# A minibinder against an Acinetobacter BLUF protein

The binder covers a surface where helices of the target meet a β-strand and its flanking loops, combining hydrophobic side chains with a charged rim. The target is a BLUF (sensors of blue light using FAD) protein, or possibly one domain of it, from an unclassified Acinetobacter. All structures and outcomes here are computed predictions, and none has been confirmed by experiment.

Target sequence: MQQFSYASVSTADASRLLIDVREILNEARHFNFEHKISGALYYADGHYFQCLEGDETTLDILLQKLHKDKRHHQIRLFQRKNIEKKQFQEWSMKFVGRQSPVKQALIDMGFSQFTPTQFTQDQADYLIRFLTRAQDTDFNELQRNAV

Starting binder, 94 residues: SSFIEASFKEITPEQRAIIRIFLRFIREILDELEAAKDKRKRRYLREDLVFVLAQLFEYLSEPMQERIAKVMQDSSGGNFSDLRELIRQLSEEV

Predicted starting complex, target first:
Amino acid sequence: MQQFSYASVSTADASRLLIDVREILNEARHFNFEHKISGALYYADGHYFQCLEGDETTLDILLQKLHKDKRHHQIRLFQRKNIEKKQFQEWSMKFVGRQSPVKQALIDMGFSQFTPTQFTQDQADYLIRFLTRAQDTDFNELQRNAV
Amino acid sequence: SSFIEASFKEITPEQRAIIRIFLRFIREILDELEAAKDKRKRRYLREDLVFVLAQLFEYLSEPMQERIAKVMQDSSGGNFSDLRELIRQLSEEV
């Protein structure tokens, strides 16, 4: 069983952003459920970061679809890993908002903005650990970070 | 609603249009949450709601951010009527 992550740049303008994100999530959650893929998606500052877990053959198919998707570009792939256990097993696609654990990870890495296309592998791995901890009931962090 | 404090930071007409889009999406998500019976679907809708709220928060005053955050924390049991009322209020003010 494998895990990999990637970063990319959204092609959406402000009026398209929520439409694109919702379409991406609906499509991914459906496909991933049908094919026993789990993962997480994070969006901030015009960038996506996604982590995917599943069978190698199915992940290869998904990677091909990823490269054809016009809702993003400038795709940066991080190293594929063999894993024994899924980190996002409860989710076909976990969607993580801009929360304090992710913001703290950015600060710890020395970033003032979310630019995952510039991450090292170690920085991508660090972000994945914070994404595994995010909870849908952890609303306390929504209010802290208006910039 | 309080006449003492504004709900929004200083916003441009262009930002007002974006805020209206966010508020519409929140109302749509809340409608879907009310109708959804599947636990997995409800969890995904709550995740989507948190995302749209995070985008909206950048335009809100700190007092309104705190008020929404508290209402969201209190809505963990699945009752979103207080949040829906705040969203209705914001829709009238923008």
């Amino acid at each position: 069983m494998q895990q990999f992550s990637y970063a990319s740049v959204s092609t959406a303008d402000a009026s398209r952003l929520l439409i694109d994100v919702r379409e991406i999530l609906n499509e991914a959650r459906h496909f991933n459920f049908e094919h026993k893929i789990s993962g997480a998606l994070y969006y901030a500052d015009g960038h996506y970061f996604q982590c995917l877990e599943g069978d190698e053959t199915t992940l290869d198919i998904l990677l091909q679809k990823l490269h054809k998707d016009k809702r993003h570009h400038q795709i940066r792939l991080f190293q594929r890993k063999n894993i024994e256990k899924k980190q996002f097993q409860e989710w076909s696609m976990k969607f993580v908002g801009r929360q304090s654990p992710v913001k703290q990870a950015l600060i710890d890495m020395g970033f003032s903005q979310f630019t995952p296309t510039q991450f090292t592998q170690d920085q991508a791995d660090y972000l994945i650990r914070f994404l595994t901890r995010a909870q849908d009931t952890d609303f306390n962090e929504l209010q802290r970070n208006a910039v | 609603s309080s006449f003492i404090e504004a709900s929004f930071k200083e916003i441009t007409p262009e930002q007002r249009a974006i805020i209206r889009i966010f508020l519409r999406f929140i109302r749509e998500i809340l409608d879907e949450l009310e109708a959804a019976k599947d636990k997995r679907k409800r969890r995904y809708l709550r995740e989507d709601l948190v995302f749209v709220l995070a985008q909206l928060f950048e335009y809100l005053s700190e007092p309104m951010q705190e008020r929404i955050a508290k209402v969201m924390q209190d809505s963990s049991g699945g009752n979103f009527s207080d949040l829906r009322e705040l969203i209705r209020q914001l829709s009238e003010e923008v």

Binder helix 2 lies against target Ala14, Ser15 and Leu18. Helix 3 runs from target Arg29 and Trp91 past Phe95 to Leu142, and helix 4 reaches target Phe139 and Gln143. Substitutions always refer to the binder, and each candidate is compared with the baseline, the best design up to that point.

## Helix 3 and its neighbours

With p.Ile29Asp and p.Ala54Tyr, the binder is predicted to bind far more weakly. Ile29 only grazes target Arg22, as Ala54 does target Leu142, and the candidate has no reliable docked position. A charge may disturb the binder's own packing, or the large ring may lack room, but the contacts cannot settle this.

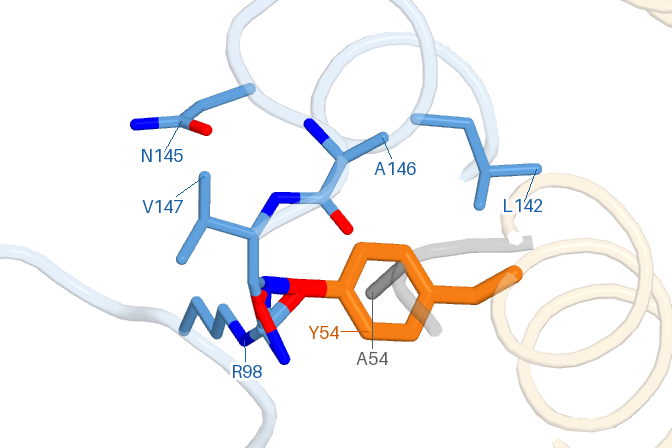
The p.Ala54Tyr site near target Arg98, Leu142 and Ala146, with the old side chain gray, the new one orange and target residues blue. The close-ups each come from a single predicted structure, whose polar contacts are dashed; a bond that most other predictions lack is treated as absent in the text.

The pair p.Phe51Leu and p.Met72Lys is less likely to bind, by the model. In the baseline, Phe51 nestles among target Leu18, Val21, Tyr43 and Phe95, while Met72 rests on target Phe139. The candidate's placement is uncertain; both shrinking the ring and putting a charge beside a hydrophobic residue could contribute.

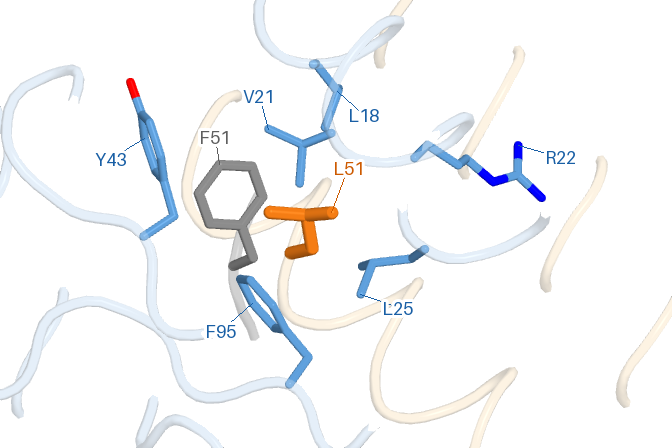
The p.Phe51Leu site with target Leu18, Val21, Tyr43 and Phe95.

Combining p.Glu47Gln with p.Glu66Gln improves the modelled interface. Glu47 forms a salt bridge with target Arg29. Gln47 hydrogen-bonds to that arginine instead, keeps the bond to the backbone of target Phe95, and lies against target Trp91, Phe95 and Asp136. A neutral amide plausibly suits a site bordered by both charges, although Gln66, which makes no lasting contact, may also contribute. Both substitutions enter the baseline.

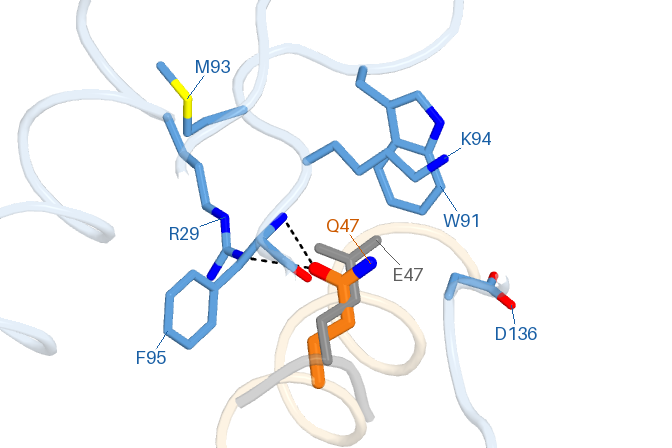
The p.Glu47Gln site with target Arg29, Trp91, Phe95 and Asp136.

Pairing p.Phe51Leu with p.Glu58Tyr is predicted to be harmful. Leu51 still reaches target Leu18 and Phe95 but loses Val21 and Tyr43, suggesting that it underfills the pocket. Tyr58 only brushes target Arg98, where Glu58 had no stable contact, and binder Glu32 loses its salt bridge to target Arg22.

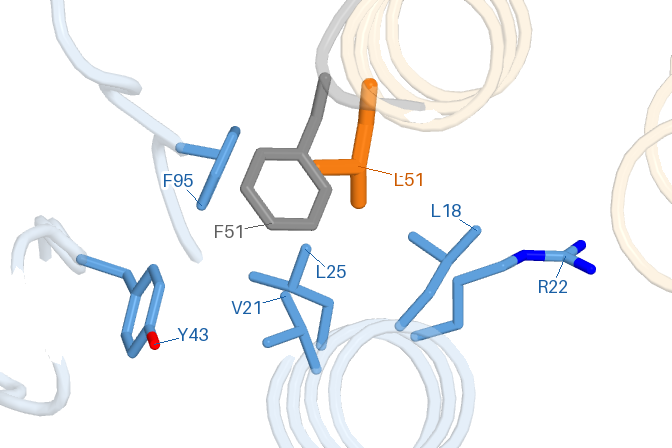
A view of p.Phe51Leu among target Leu18, Val21, Tyr43 and Phe95.

## The face around target Leu18 and Arg22

The modelled interface deteriorates with p.Ile21Val and p.Phe22Leu. The shorter Val21 gives up a marginal contact with target Ser15. Leu22 meets target Leu18 as Phe22 did, but binder Gln55 no longer does. Thinner coverage of this helix is a possible cause, though the contact changes are small.

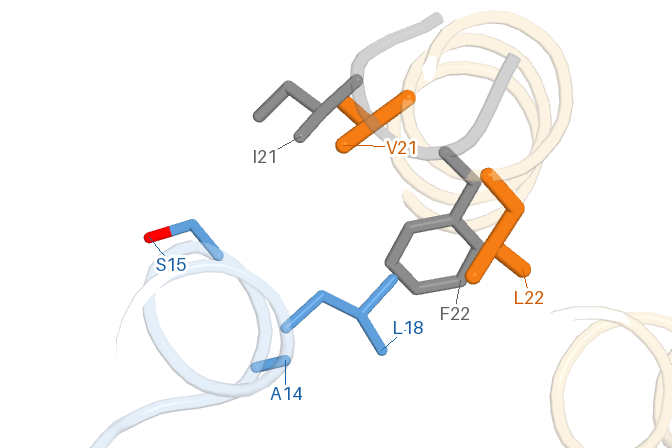
The p.Ile21Val and p.Phe22Leu sites beside target Ala14, Ser15 and Leu18.

A candidate carrying p.Asp48Trp and p.Gln65Lys is predicted to bind more tightly. Asp48 offers a salt bridge to target Arg29, whereas Trp48 spreads across target Leu18, Val21, Arg22, Leu25 and Phe95. Burying this largely nonpolar surface probably outweighs the lost ion pair. Lys65 also sits more closely on target Ala146 than Gln65 did, so the gain may be shared. Both are carried forward.

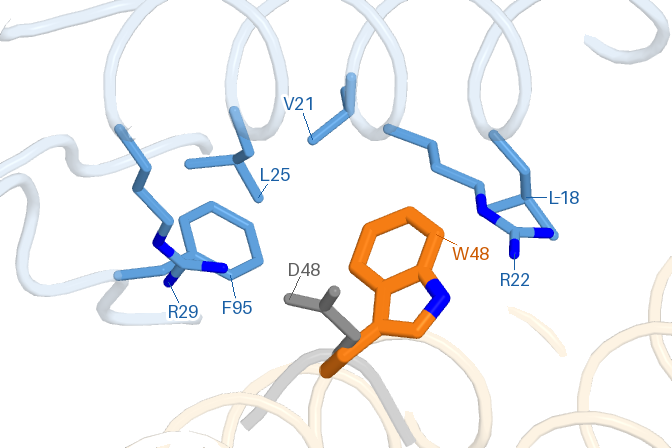
The p.Asp48Trp site with target Leu18, Val21, Arg22, Leu25, Arg29 and Phe95.

## Polar contacts along the rim

Together, p.Glu32Tyr and p.Gln73Leu make binding much less likely, by the model. They remove the salt bridge from Glu32 to target Arg22 and the hydrogen bond from Gln73 to target Gln143. The binder has no dependable placement, and either loss could be responsible.

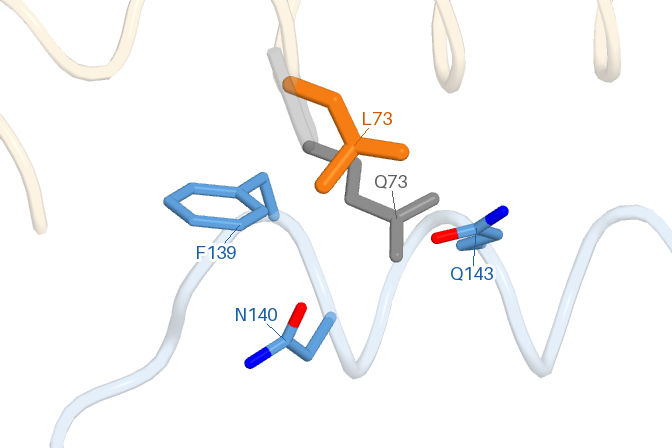
The p.Gln73Leu site near target Phe139, Asn140 and Gln143.

The substitutions p.Tyr44Phe and p.Ser76Leu are predicted to be harmless, with no clear gain. Tyr44 lies on target Arg29 and Trp91 and bonds to the Ser92 backbone; Phe44, lacking the hydroxyl, meets target Arg22 and Asn26 instead. Leu76 covers target Phe139 better than serine does. Binder Gln47 gains hydrogen bonds while Arg43 loses contacts, so the changes may cancel. The baseline stands.

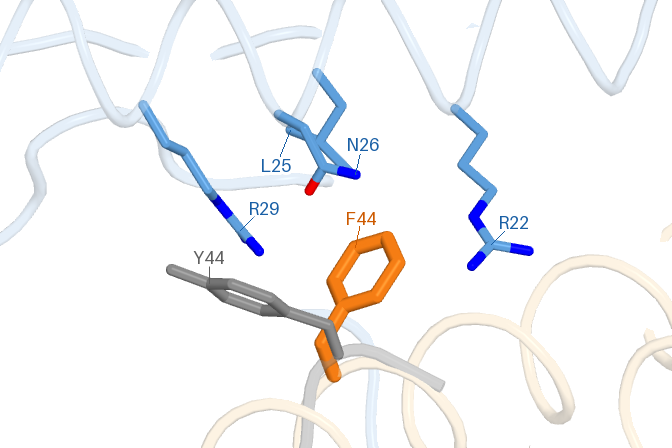
The p.Tyr44Phe site with target Arg22, Asn26 and Arg29, the old binder overlaid on the new pose.

Predicted binding is far weaker with p.Glu32Arg and p.Gln73Ala, and the model cannot place the binder with confidence. Arg32 would face target Arg22 with a like charge, and Ala73 cannot hydrogen-bond to target Gln143. With the tyrosine and leucine result, this suggests that at least one of the original polar residues matters.

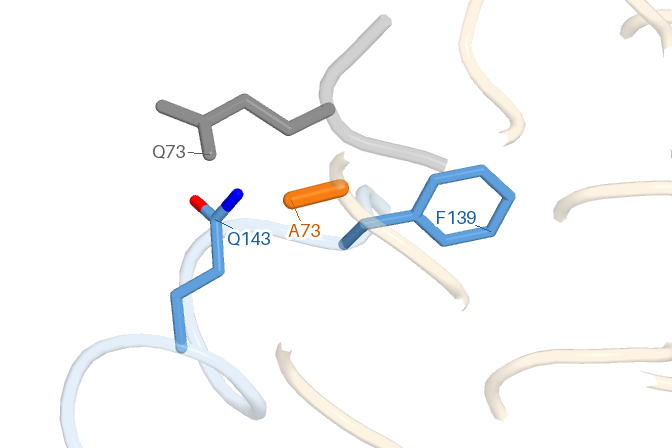
The p.Gln73Ala site beside target Phe139 and Gln143.

## The aromatic patch and the Trp91 loop

Introducing p.Trp48Tyr and p.Phe51Trp worsens the modelled interface. Tyr48 bonds to the backbone of target Leu18 and retains Arg22, but loses Val21, Leu25 and Phe95. Trp51 keeps the phenylalanine's partners and adds target Leu17. The lost coverage at position 48 is the more visible cost, although the larger ring at 51 could also fit poorly.

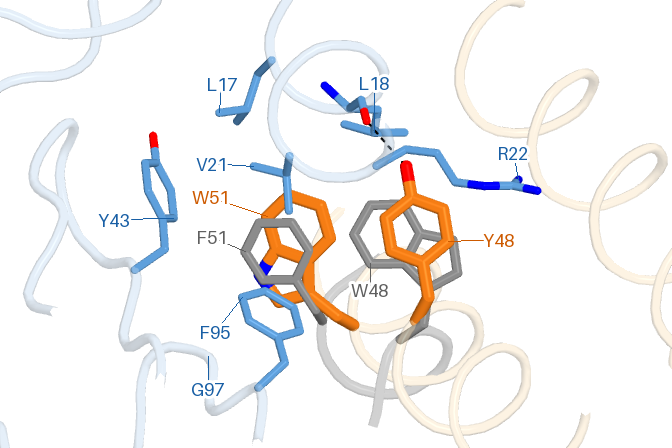
The p.Trp48Tyr and p.Phe51Trp sites with target Leu17, Leu18, Val21, Arg22, Tyr43 and Phe95.

The modelled interface is essentially unchanged by p.Phe22His and p.Arg43Lys, which are not kept. His22 preserves the contact with target Leu18, perhaps because it too is a flat ring. Lys43 retains the arginine's salt bridge to target Asp136 but loses Glu90 and Trp91. New contacts from binder Gln47 and Val50 to target Thr137 may compensate.

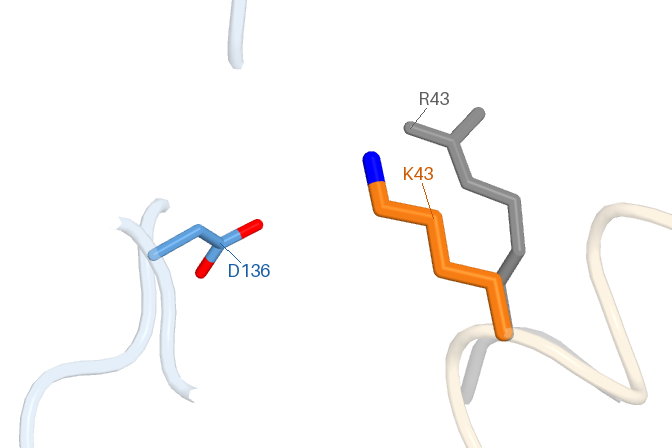
The p.Arg43Lys site beside target Asp136, the old binder overlaid on the new pose.

With p.Ile18Leu and p.Arg40Gln, the binder is predicted to bind much more tightly. Binder Leu18 rests on target Ala14, just as the isoleucine did. Gln40 keeps the arginine's hydrogen bond to the backbone of target Glu90 and adds contact with Trp91. The shorter amide may fit this loop better, and leucine generally favors helices, but such modest contact changes do not fully explain so large a gain. Both join the baseline.

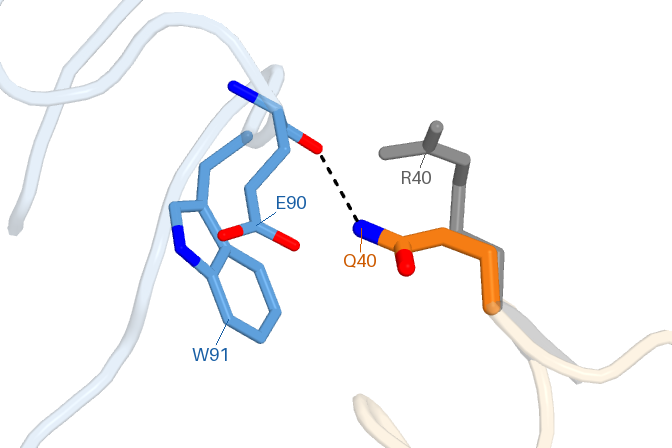
The p.Arg40Gln site with target Glu90 and Trp91.

## The length of helix 3 and its flanks

The combination of p.Trp48Gln and p.Phe57Gly is predicted to be very harmful, and leaves the docking unresolved. It removes the indole covering the patch around target Val21 and Leu25, along with the ring on target Leu142 and Ala146. Glycine may also destabilize helix 3.

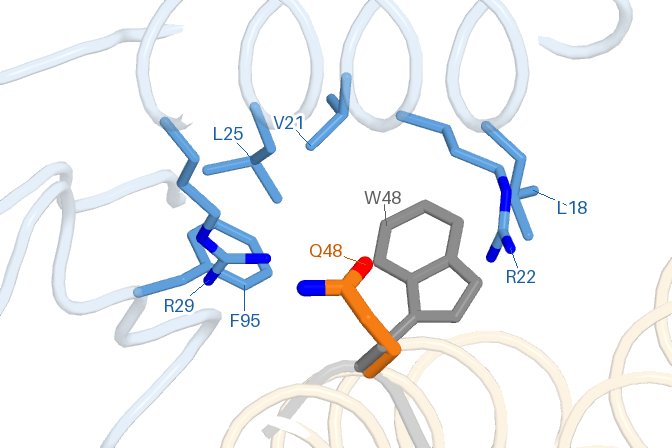
The p.Trp48Gln site with target Leu18, Val21, Leu25 and Phe95, the candidate overlaid on the baseline pose.

Predicted binding holds steady with p.Phe3Ile and p.Glu58Gln, so the baseline remains. Position 3 has no lasting target contact with either residue. Gln58 gives up the salt bridge that Glu58 now makes with target Arg98, suggesting that this ion pair contributes little.

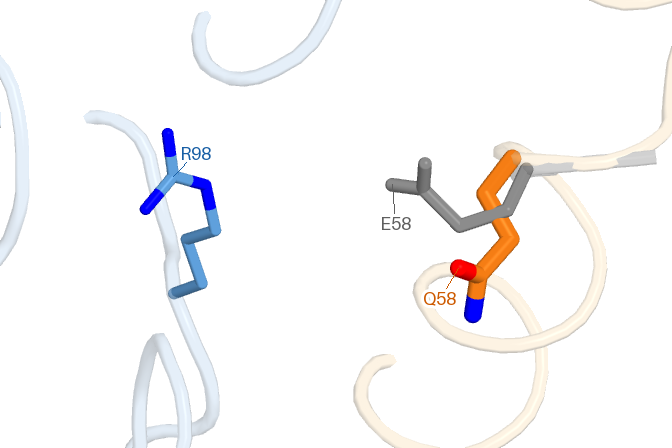
The p.Glu58Gln site next to target Arg98.

The modelled interface deteriorates sharply with p.Leu18Val and p.Phe51Tyr. Val18 scarcely reaches target Ala14. Tyr51 bonds to the backbone of target Tyr43 and keeps Phe95 and Gly97, but loses Leu17 and Val21. The binder shifts, and its Gln40 leaves target Glu90 and Trp91. Accommodating the hydroxyl may force this movement, though the shorter valine could share the blame.

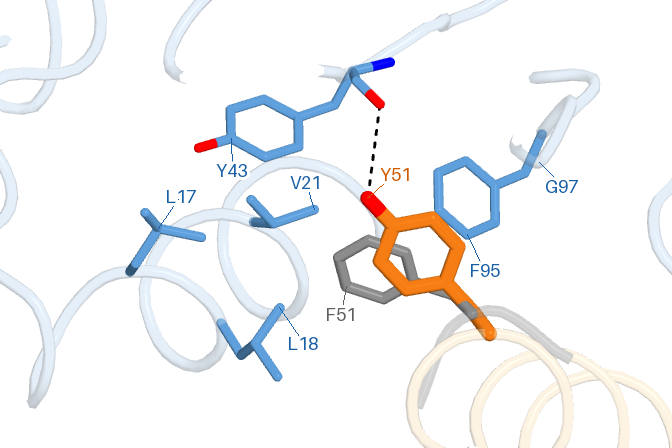
The p.Phe51Tyr site with target Leu17, Val21, Tyr43, Phe95 and Gly97.

A candidate with p.Val50Thr and p.Gln55Leu is about as likely to bind as the baseline, by the model, and is set aside. Val50 sits against target Phe139 and Leu142, whereas the more polar Thr50 only skims Asp136 and Phe139. Leu55 firms up the glutamine's faint contacts with target Leu17 and Leu18 and adds Arg98. Hydrophobic contact gained at one site may offset that lost at the other.

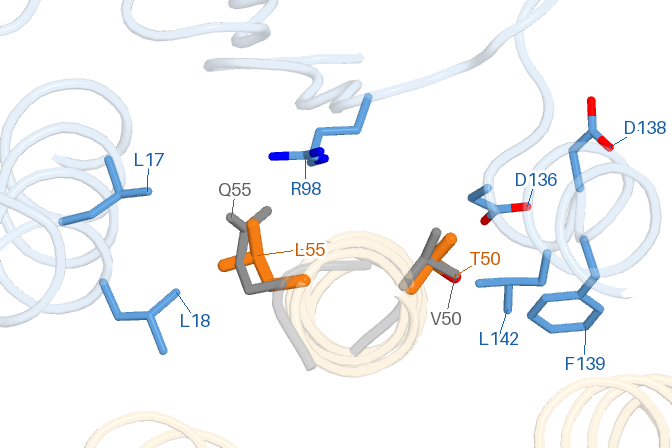
The p.Val50Thr and p.Gln55Leu sites with target Leu17, Leu18, Arg98, Phe139 and Leu142.

## Helix 4 and the Leu18 patch

The pair p.Gln66Glu and p.Ala69Gly is predicted to be neutral and is not adopted. Restoring Glu66 removes a faint contact with target Gln143. Gly69 loses the alanine's contact with that residue and only brushes target Phe139. This tolerance hints, without proving, that position 47 supplied the earlier gain shared with position 66.

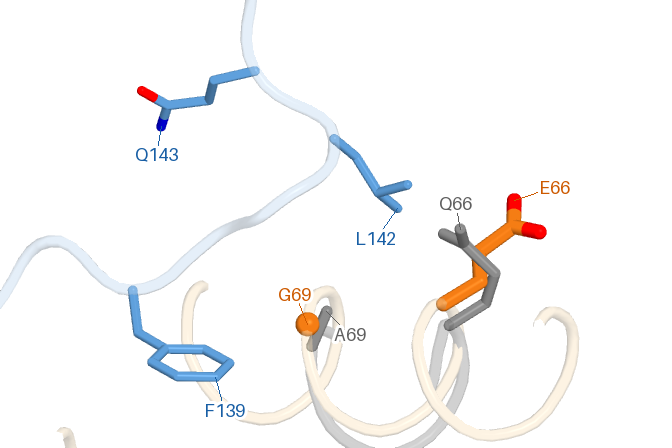
The p.Gln66Glu and p.Ala69Gly sites near target Phe139, Leu142 and Gln143.

With p.Phe22Tyr and p.Trp48Gln, binding is far less likely, by the model, and no trustworthy complex emerges. Tyr22 adds a hydroxyl to the ring that lay on target Leu18, and Gln48 cannot match the indole's nonpolar coverage. Both candidates with Gln48 suffer a large loss, which implicates it, although neither tests it alone.

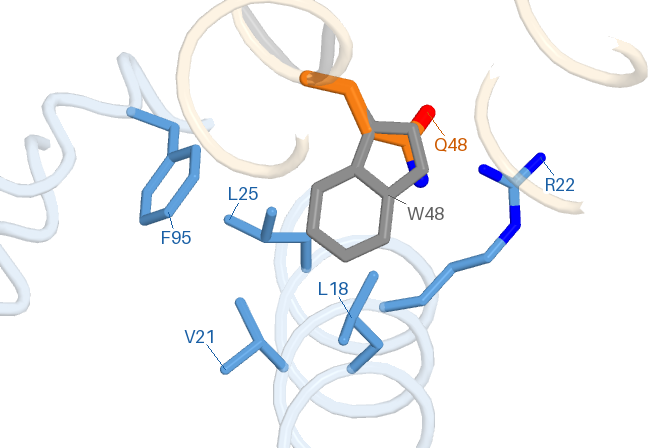
The p.Trp48Gln site with target Leu18, Val21, Arg22, Leu25 and Phe95, the candidate overlaid on the baseline pose.

## The resulting interface

The best design carries p.Ile18Leu, p.Arg40Gln, p.Glu47Gln, p.Asp48Trp, p.Gln65Lys and p.Glu66Gln. It is predicted to bind far more tightly than the starting binder, with a confidently modelled interface.

Final binder: SSFIEASFKEITPEQRALIRIFLRFIREILDELEAAKDKQKRRYLRQWLVFVLAQLFEYLSEPMKQRIAKVMQDSSGGNFSDLRELIRQLSEEV

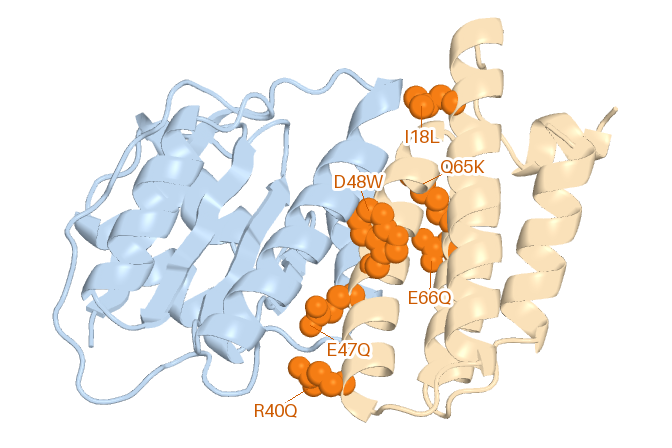
The whole final complex, with the target pale blue, the binder pale orange and side chains that differ from the start as orange spheres.

Because substitutions come in pairs, preferences at single positions remain inferences. The predictions favor an aromatic center on helix 3: Trp48 across target Leu18, Val21, Leu25 and Phe95, with Phe51 beside target Tyr43. Candidates with glutamine or tyrosine at 48, or leucine, tryptophan or tyrosine at 51, all fare worse. Binder Leu18 and a ring at 22 cover the neighbouring target helix, while Val50, Phe57 and Met72 provide nonpolar contact with target Phe139 and Leu142.

Beside target Trp91, the predictions favor neutral amides at binder positions 40 and 47 that both hydrogen-bond to backbone and lie against the ring. They disfavor replacing binder Glu32 and Gln73 together, even though neither is a steady contact in the final model. Binder positions 3, 43, 44, 66 and 69 tolerate the changes tried, and the salt bridge from binder Glu58 appears dispensable. Above all, the model favors keeping the central hydrophobic patch well covered, without shrinking the rings at 48 and 51 or adding hydroxyl groups to them.